# Reading mutations in a nanobody against NrdH-redoxin

The target is NrdH-redoxin: MQERQTAAIVMYTTDWCPDCWRAKEIMKAMQVPYTEVNIIHDEEAAEEVIRLNNGYRSVPTIVFPDGTVLTEPNTTTLVHKLQSLQ

The starting nanobody, numbered sequentially: QVQLVETGGGLVQPGGSLRLSCTASGFTSTLSIDYWVRQAPGKGLEWLSGILRSNGETSYARSVKGRFTISRDNAKNTLYLQMNSLQPDDTAVYFCVKEVLDLLTLEWIDYWGQGTQVTVSS

This is the structural model for those sequences.
């Protein structure tokens, strides 16, 4: 049986990622929980990011339960998506 | 209005230490990301370290990891950068930067200090 995530949204990040940090602050401000997966020393996670982004290690990559994947979203895009989950 | 003031720069010998401080005043938002960046002579801006206001999460550039430590004192509205094992190529103007999310416009607004000179030389 597949383990259920404690937060339905997964954000892939790296150690030095200002865009990731902006996304985290937005999600906290909107009180939307997420699971962070840092890819810097996690090759399996890095390969998943590459698969999701057509070969690029783009972060932040945010995976939503409805199957939507946002890659390096601007603030307006992210906020609009998060509002749709209300 | 927001003001950021850096202190603690100066002349230090190789292998030495300095602690930079950045005191913020006039800001009203707690949603921010705080950074230290530097600009060495003839080079562009290099981001060194950041700290999230919301949870205290820190990150470091490879060039300074293990030697520099970012911290903040929220009661004093002060961001710190402890710099150890300084070398001549750490010579630069060091800036603190506060990025604040404007909740009305959904734009991140940068506030910069004036910078403080750090010179590492025998």
């Amino acid at each position: 049986m597949q383990e259920r995530q404690t937060a339905a949204i997964v954000m892939y990040t790296t150690d030095w990622c200002p865009d990731c940090w902006r996304a985290k602050e937005i999600m906290k401000a909107m009180q939307v929980p997420y699971t962070e997966v840092n890819i810097i020393h996690d090759e399996e996670a890095a390969e998943e990011v590459i698969r999701l982004n057509n070969g690029y290690r783009s972060v932040p990559t945010i995976v939503f339960p409805d199957g939507t994947v946002l890659t390096e979203p601007n603030t307006t895009t992210l906020v609009h998506k998060l509002q749709s989950l209300q | 209005q927001v003001q950021l003031v850096e202190t603690g720069g100066g002349l230090v010998q190789p292998g030495g230490s300095l602690r930079l401080s950045c005191t913020a005043s006039g800001f009203t938002s707690t949603l921010s990301i705080d950074y230290w960046v530097r600009q060495a002579p003839g080079k562009g801006l290099e981001w060194l370290s950041g700290i999230l206001r919301s949870n205290g999460e820190t990150s470091y550039a490879r060039s300074v990891k293990g030697r520099f430590t970012i911290s903040r004192d929220n009661a004093k509205n002060t961001l710190y950068l402890q710099m150890n094992s300084l070398q001549p190529d750490d010579t630069a103007v060091y800036f603190c930067v506060k990025e604040v999310l404007d909740l009305l416009t959904l734009e991140w607004i940068d506030y910069w200090g004036q910078g403080t000179q750090v010179t590492v030389s025998s």

All structures and outcomes here come from computation, and none from measurement.

## Ile33→Tyr

Binder Ile33, in CDR1, rests against target Trp21, Arg22 and Glu25. Is predicted binding lower or higher after Ile33→Tyr?

Lower. The variant cannot be placed reliably on the target. An aromatic ring may be too bulky here.

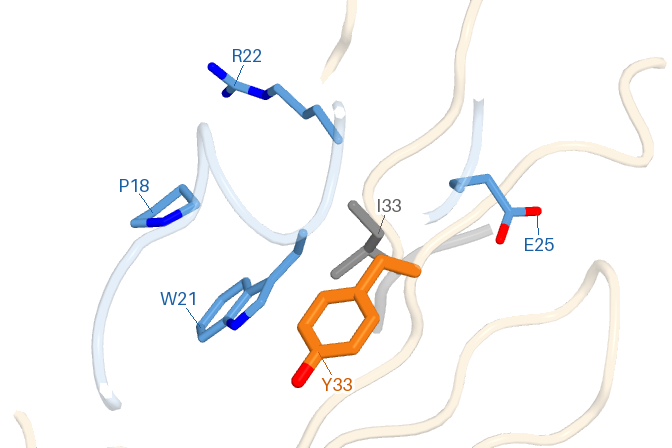
Ile33→Tyr near target Trp21, Arg22 and Glu25, with the old side chain gray, the new one orange and target residues blue. Each close-up shows one of several predicted models, with close polar atoms joined by dashes; the text follows the consensus of the predictions, so the two can differ.

## Trp108→Glu

Binder Trp108, in CDR3, touches target Arg22, Glu25 and Ile26 and hydrogen-bonds to Thr75. Is Trp108→Glu a predicted improvement or regression?

A regression, with no dependable model of the complex. Glutamate probably cannot replace the ring's broad nonpolar surface.

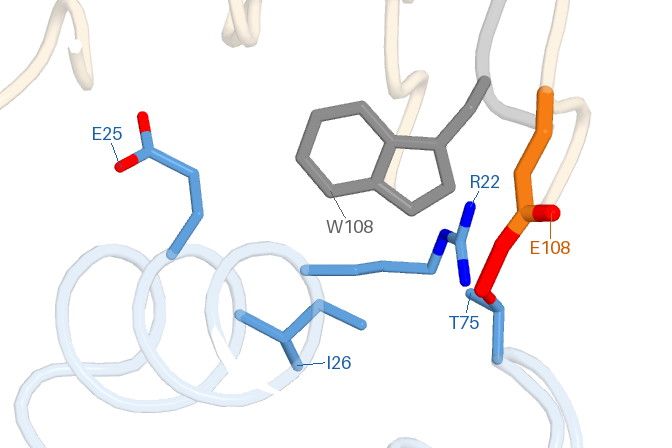
Trp108→Glu beside target Arg22, Glu25, Ile26 and Thr75.

## Leu31→Ile

Binder Leu31, in CDR1, leans on target Ala29. Is Leu31→Ile worth pursuing?

Yes, it is predicted to bind better and is carried forward. Ile31 keeps that contact, while binder Glu99 now also nestles against target Arg22. Branching nearer the backbone may adjust how the loops sit.

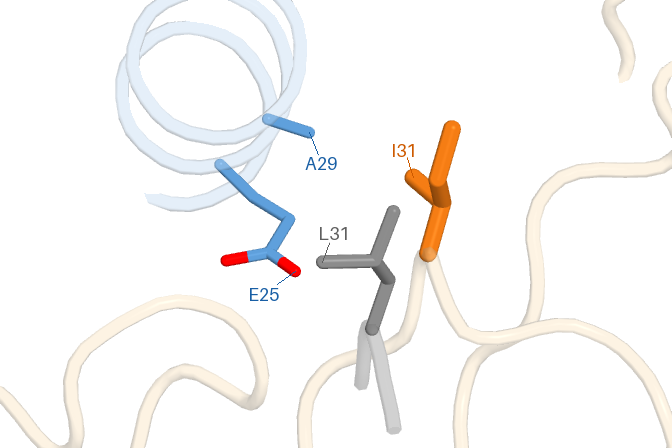
Leu31→Ile beside target Glu25 and Ala29.

## Trp108→Gln

Binder Trp108 now lies against target Arg22 and Ile26, still hydrogen-bonded to Thr75. Does Trp108→Gln lower or raise predicted binding?

It lowers it sharply, leaving no trustworthy binding arrangement. Since a neutral replacement also fails, the missing ring likely matters more than charge.

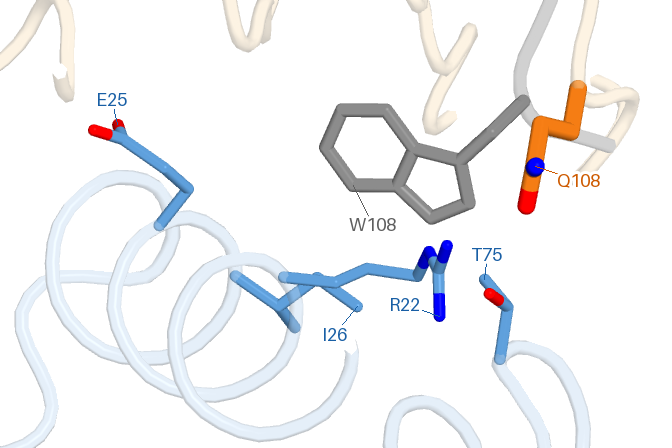
Trp108→Gln beside target Arg22, Ile26 and Thr75.

## Ser32→Ile and Asn55→Ser

Binder Ser32, in CDR1, grazes target Glu25, and binder Asn55, in CDR2, touches target Lys28. Are Ser32→Ile and Asn55→Ser together an improvement or a regression?

A large predicted improvement, and both are kept. Ile32 still only grazes Glu25, and Ser55 has no lasting target contact. These contacts explain neither the gain nor which mutation supplies it.

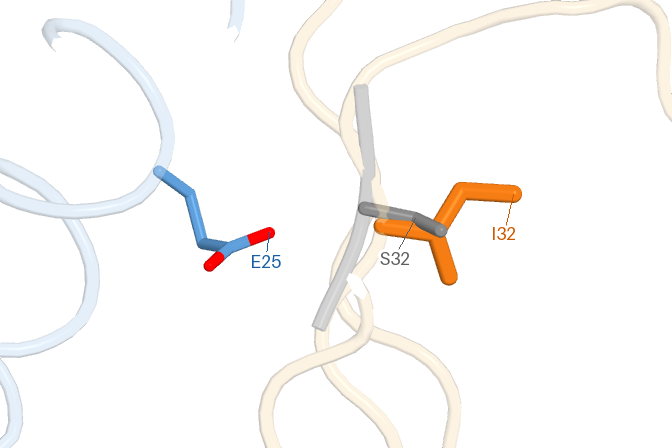
Ser32→Ile beside target Glu25.

## Gly50→Met

Binder Gly50, in CDR2, makes no consistent contact with the target. Is Gly50→Met worth keeping?

Yes, computed binding improves, and it joins the best design so far. Met50 reaches target Trp21, plausibly filling empty space beside the ring with a nonpolar side chain.

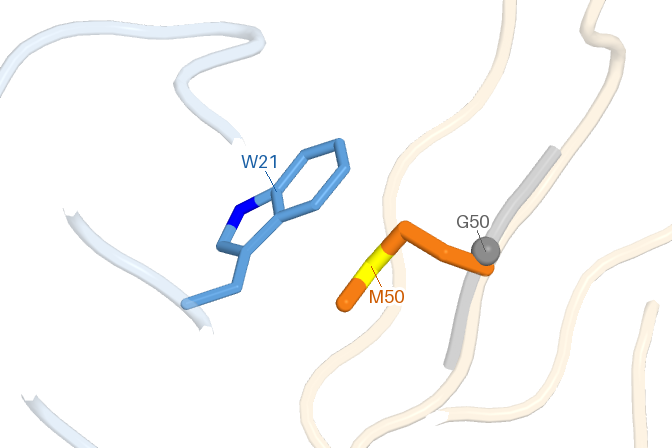
Gly50→Met beside target Trp21.

## Arg53→Tyr

Binder Arg53, in CDR2, only brushes target Glu25. Is predicted binding lower or higher after Arg53→Tyr?

Neither; it is essentially the same, so Arg53 stays. Binder Tyr53 and Ile32 gain backbone hydrogen bonds to Glu25, and binder Ser55 meets target Lys28. However, binder Ile33 and Leu52 lose contact with Glu25, and Leu52 with target Lys24. These changes may cancel.

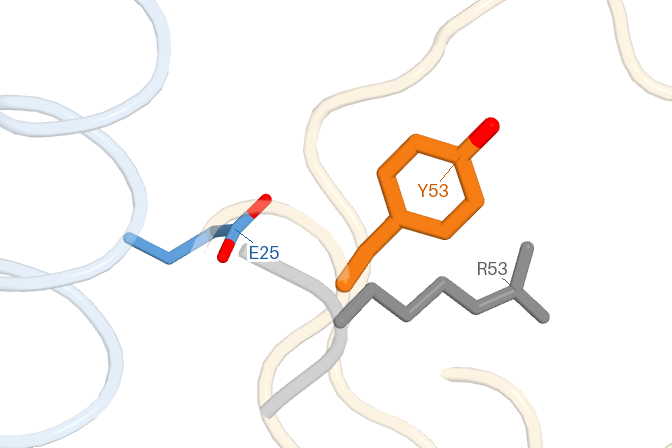
Arg53→Tyr beside target Glu25.

## Glu57→Tyr

Binder Glu57, in CDR2, forms a salt bridge with target Lys24 near the like-charged target Glu36. Does Glu57→Tyr improve on the best design so far or fall behind?

It falls far behind in predicted binding. Tyr57 hydrogen-bonds to the backbone of target Asp15, but the salt bridge is gone. That attraction apparently outweighs any repulsion from Glu36.

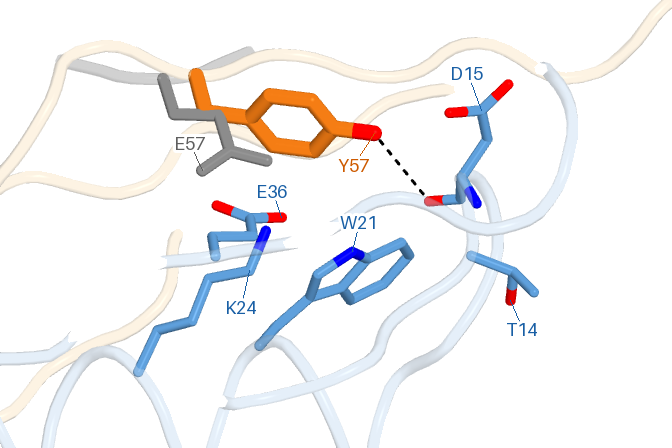
Glu57→Tyr beside target Asp15, Lys24 and Glu36.

## Glu57→Asp and Glu99→Val

Binder Glu57 pairs with target Lys24, and binder Glu99, in CDR3, with target Arg22. Is combining Glu57→Asp and Glu99→Val worthwhile?

No, it is predicted to bind worse. Both salt bridges vanish: Asp57 stays near target Glu36, and Val99 hardly reaches Arg22. Binder Leu106 also leaves target Thr76. Aspartate may be too short and valine lacks charge, so either could be responsible.

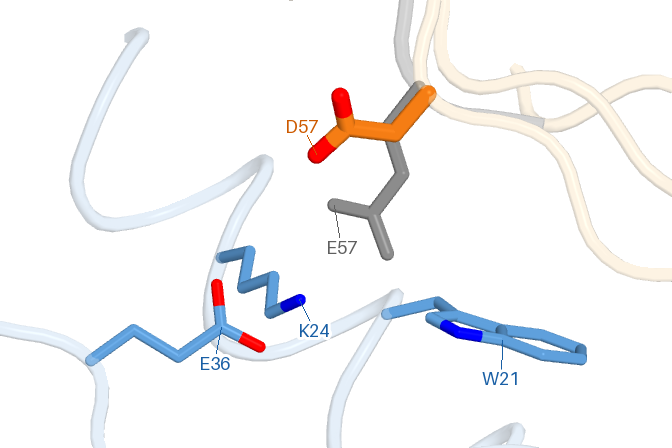
Glu57→Asp beside target Lys24 and Glu36.

## Ile31→Leu and Trp108→Phe

Binder Ile31 touches target Ala29, while binder Trp108 engages target Arg22, Ile26 and Thr75. Is predicted binding lower or higher after Ile31→Leu with Trp108→Phe?

Much lower. Leu31 touches target Glu25 as well as Ala29. Phe108 keeps the packing but cannot hydrogen-bond to Thr75, and binder Leu101 loses Ile26 and Thr75. Both the missing bond and the reversal at position 31 may contribute.

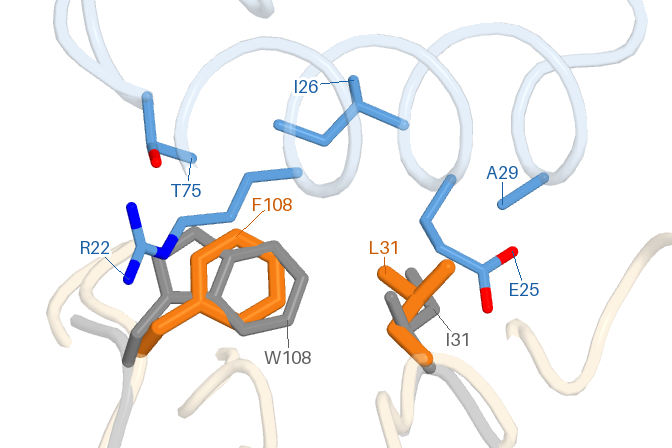
Trp108→Phe and Ile31→Leu with target Arg22, Ile26, Ala29 and Thr75.

## Met50→Gly and Arg53→Gln

Binder Met50 sits against target Trp21, and binder Arg53 skims target Glu25. Is Met50→Gly with Arg53→Gln an improvement or a regression?

A large predicted regression. Gly50 loses Trp21, Gln53 still skims Glu25, and binder framework residue Trp47 picks up target Trp16. Removing methionine probably hurts, though glutamine may add to the cost.

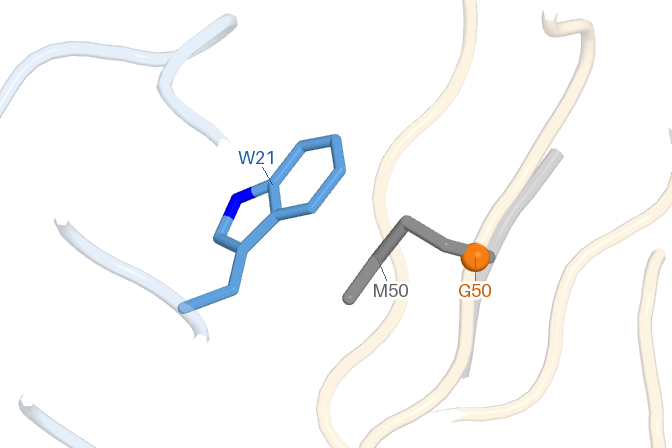
Met50→Gly beside target Trp21.

## Glu99→Asp

Binder Glu99 lies along target Arg22 and forms a salt bridge with it. Is Glu99→Asp worth pursuing?

Not for predicted binding, which is about unchanged, so Glu99 stays. Asp99 gives up the packing but keeps the salt bridge, suggesting that charge matters more than length here.

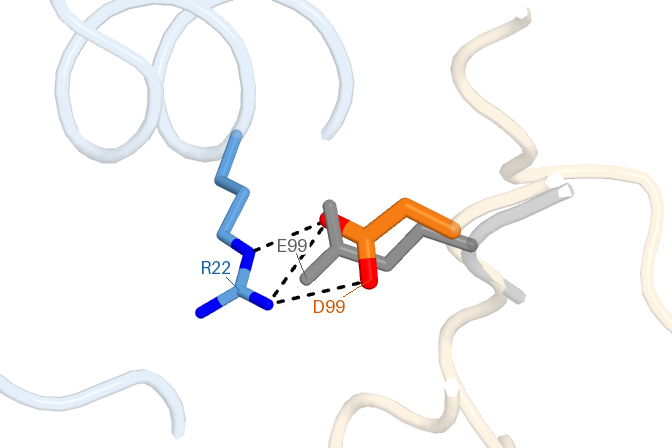
Glu99→Asp beside target Arg22.

## Leu52→His

Binder Leu52, in CDR2, fits against Trp21, Lys24 and Glu25 on a target helix. Does predicted binding fall or rise after Leu52→His?

It falls steeply. His52 keeps Trp21 and Glu25, even hydrogen-bonding to the latter, but loses Lys24. A polar bond seems a poor substitute for leucine's nonpolar fit.

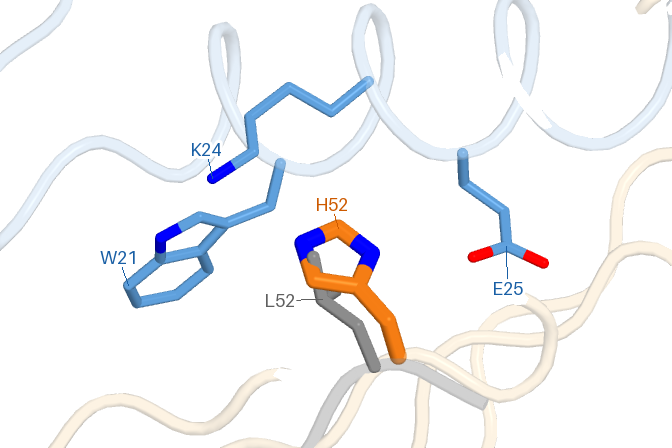
Leu52→His beside target Trp21, Lys24 and Glu25.

## Met50→Gly and Ser55→Thr

Binder Met50 contacts target Trp21, while binder Ser55 has no regular target partner. Is Met50→Gly with Ser55→Thr a step forward or back?

A long step back in predicted binding. Gly50 loses Trp21, Thr55 just reaches target Lys28, and binder Ser59 gains a hydrogen bond to the backbone of target Asp15. The space beside Trp21 is again suspect, although threonine's share is unknown.

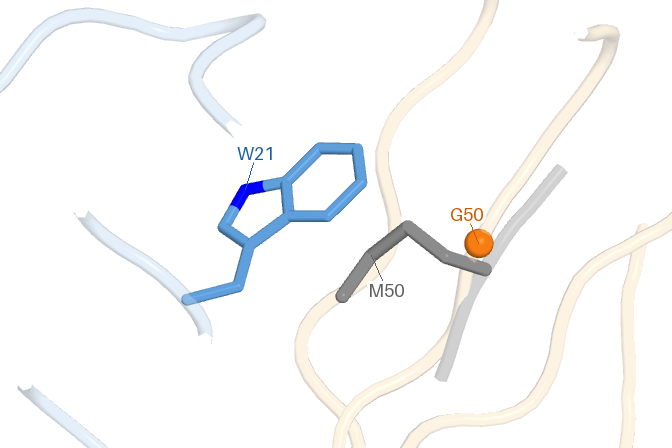
Met50→Gly beside target Trp21.

## Leu52→Arg and Leu101→Phe

Binder Leu52 meets target Trp21, Lys24 and Glu25; binder Leu101, in CDR3, meets target Ile26 and Thr75. Is Leu52→Arg with Leu101→Phe worth keeping?

No, modelled binding is far worse. Phe101 keeps both partners. Arg52 forms a salt bridge with Glu25 but brings positive charge against Lys24. Binder Tyr35 loses Trp21 and binder Leu106 loses target Thr76, while contacts appear at target Trp16 and Pro18. Repulsion or added bulk at either position may shift the interface.

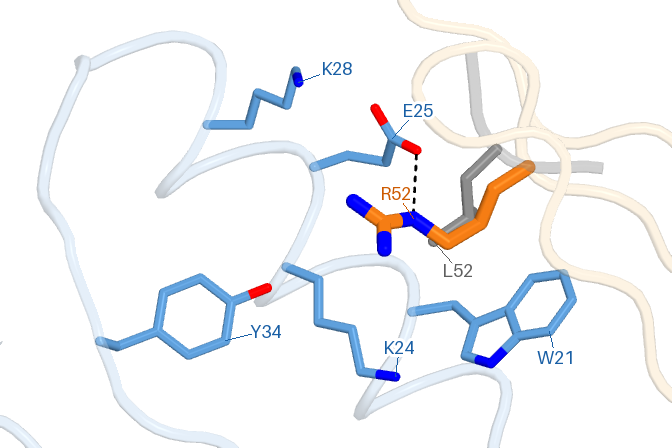
Leu52→Arg beside target Trp21, Lys24 and Glu25.

## Leu52→Ile

Binder Leu52 spans target Trp21, Lys24 and Glu25. Is predicted binding lower or higher after Leu52→Ile?

Much lower. Ile52 keeps the same partners, although binder Ser54 loses target Lys28. The contacts hardly explain so large a drop; leucine's exact shape may matter.

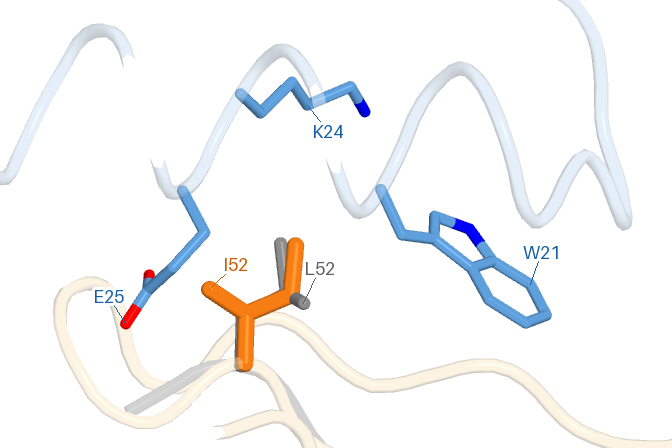
Leu52→Ile beside target Trp21, Lys24 and Glu25.

## Tyr35→Phe and Met50→Val

The binder's Tyr35, in CDR1, and Met50 both touch target Trp21. Is Tyr35→Phe with Met50→Val an improvement or a regression?

Neither; it is predicted to perform on par and is not adopted. Both replacements still touch Trp21, though binder Glu99 loses its packing against target Arg22. This patch seems to accept other nonpolar side chains.

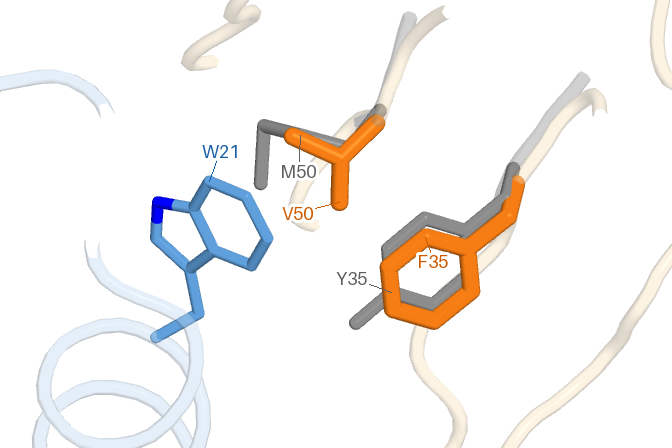
Tyr35→Phe and Met50→Val beside target Trp21.

## Glu99→Asp and Trp108→Phe

Binder Glu99 pairs with target Arg22, and binder Trp108 contacts target Arg22, Ile26 and Thr75. Is Glu99→Asp with Trp108→Phe worth pursuing?

No, it is expected to bind far worse. The salt bridge and ring packing survive, but the hydrogen bond to Thr75 does not. The binder's Ile31 and Ile33 lose contacts while its Ile32 and Met50 gain some. Because Glu99→Asp alone is about neutral, Trp108→Phe is the likelier cause.

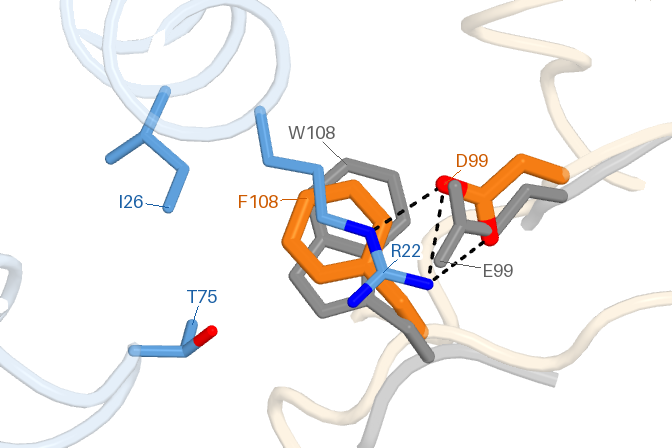
Trp108→Phe and Glu99→Asp with target Arg22, Ile26 and Thr75.

## What this target wants from a binder

The best design overall carries Leu31→Ile, Ser32→Ile, Gly50→Met and Asn55→Ser. Its interface is modelled with confidence, and it is predicted to bind far better than the start.

Its sequence: QVQLVETGGGLVQPGGSLRLSCTASGFTSTIIIDYWVRQAPGKGLEWLSMILRSSGETSYARSVKGRFTISRDNAKNTLYLQMNSLQPDDTAVYFCVKEVLDLLTLEWIDYWGQGTQVTVSS

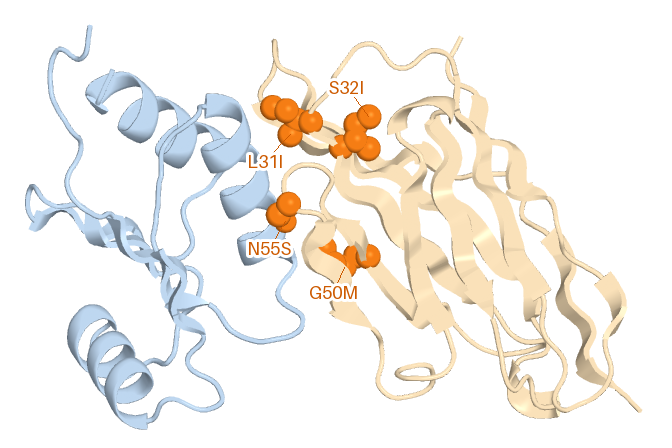
The final complex, with the target pale blue, the binder pale orange and side chains that differ from the start as orange spheres.

The predictions favor nonpolar cover for target Trp21 from binder positions 33, 35, 50 and 52. Isoleucine suits 33 and leucine suits 52, while 35 and 50 accept tyrosine with methionine or phenylalanine with valine. They also favor binder Ile31 against target Ala29, and binder Ile32 and Ser55 as a pair.

Around target Ile26 and Thr75, the preferred design places binder Leu101, Leu106 and Trp108, whose ring offers both a broad surface and a hydrogen bond. Target Lys24 and Arg22 appear to want acidic partners: glutamate at binder position 57, and glutamate or aspartate at 99.

The predictions argue against replacing binder Trp108 or Leu52, even with similar residues, and against tyrosine at 33, glycine at 50 or giving up the salt bridges.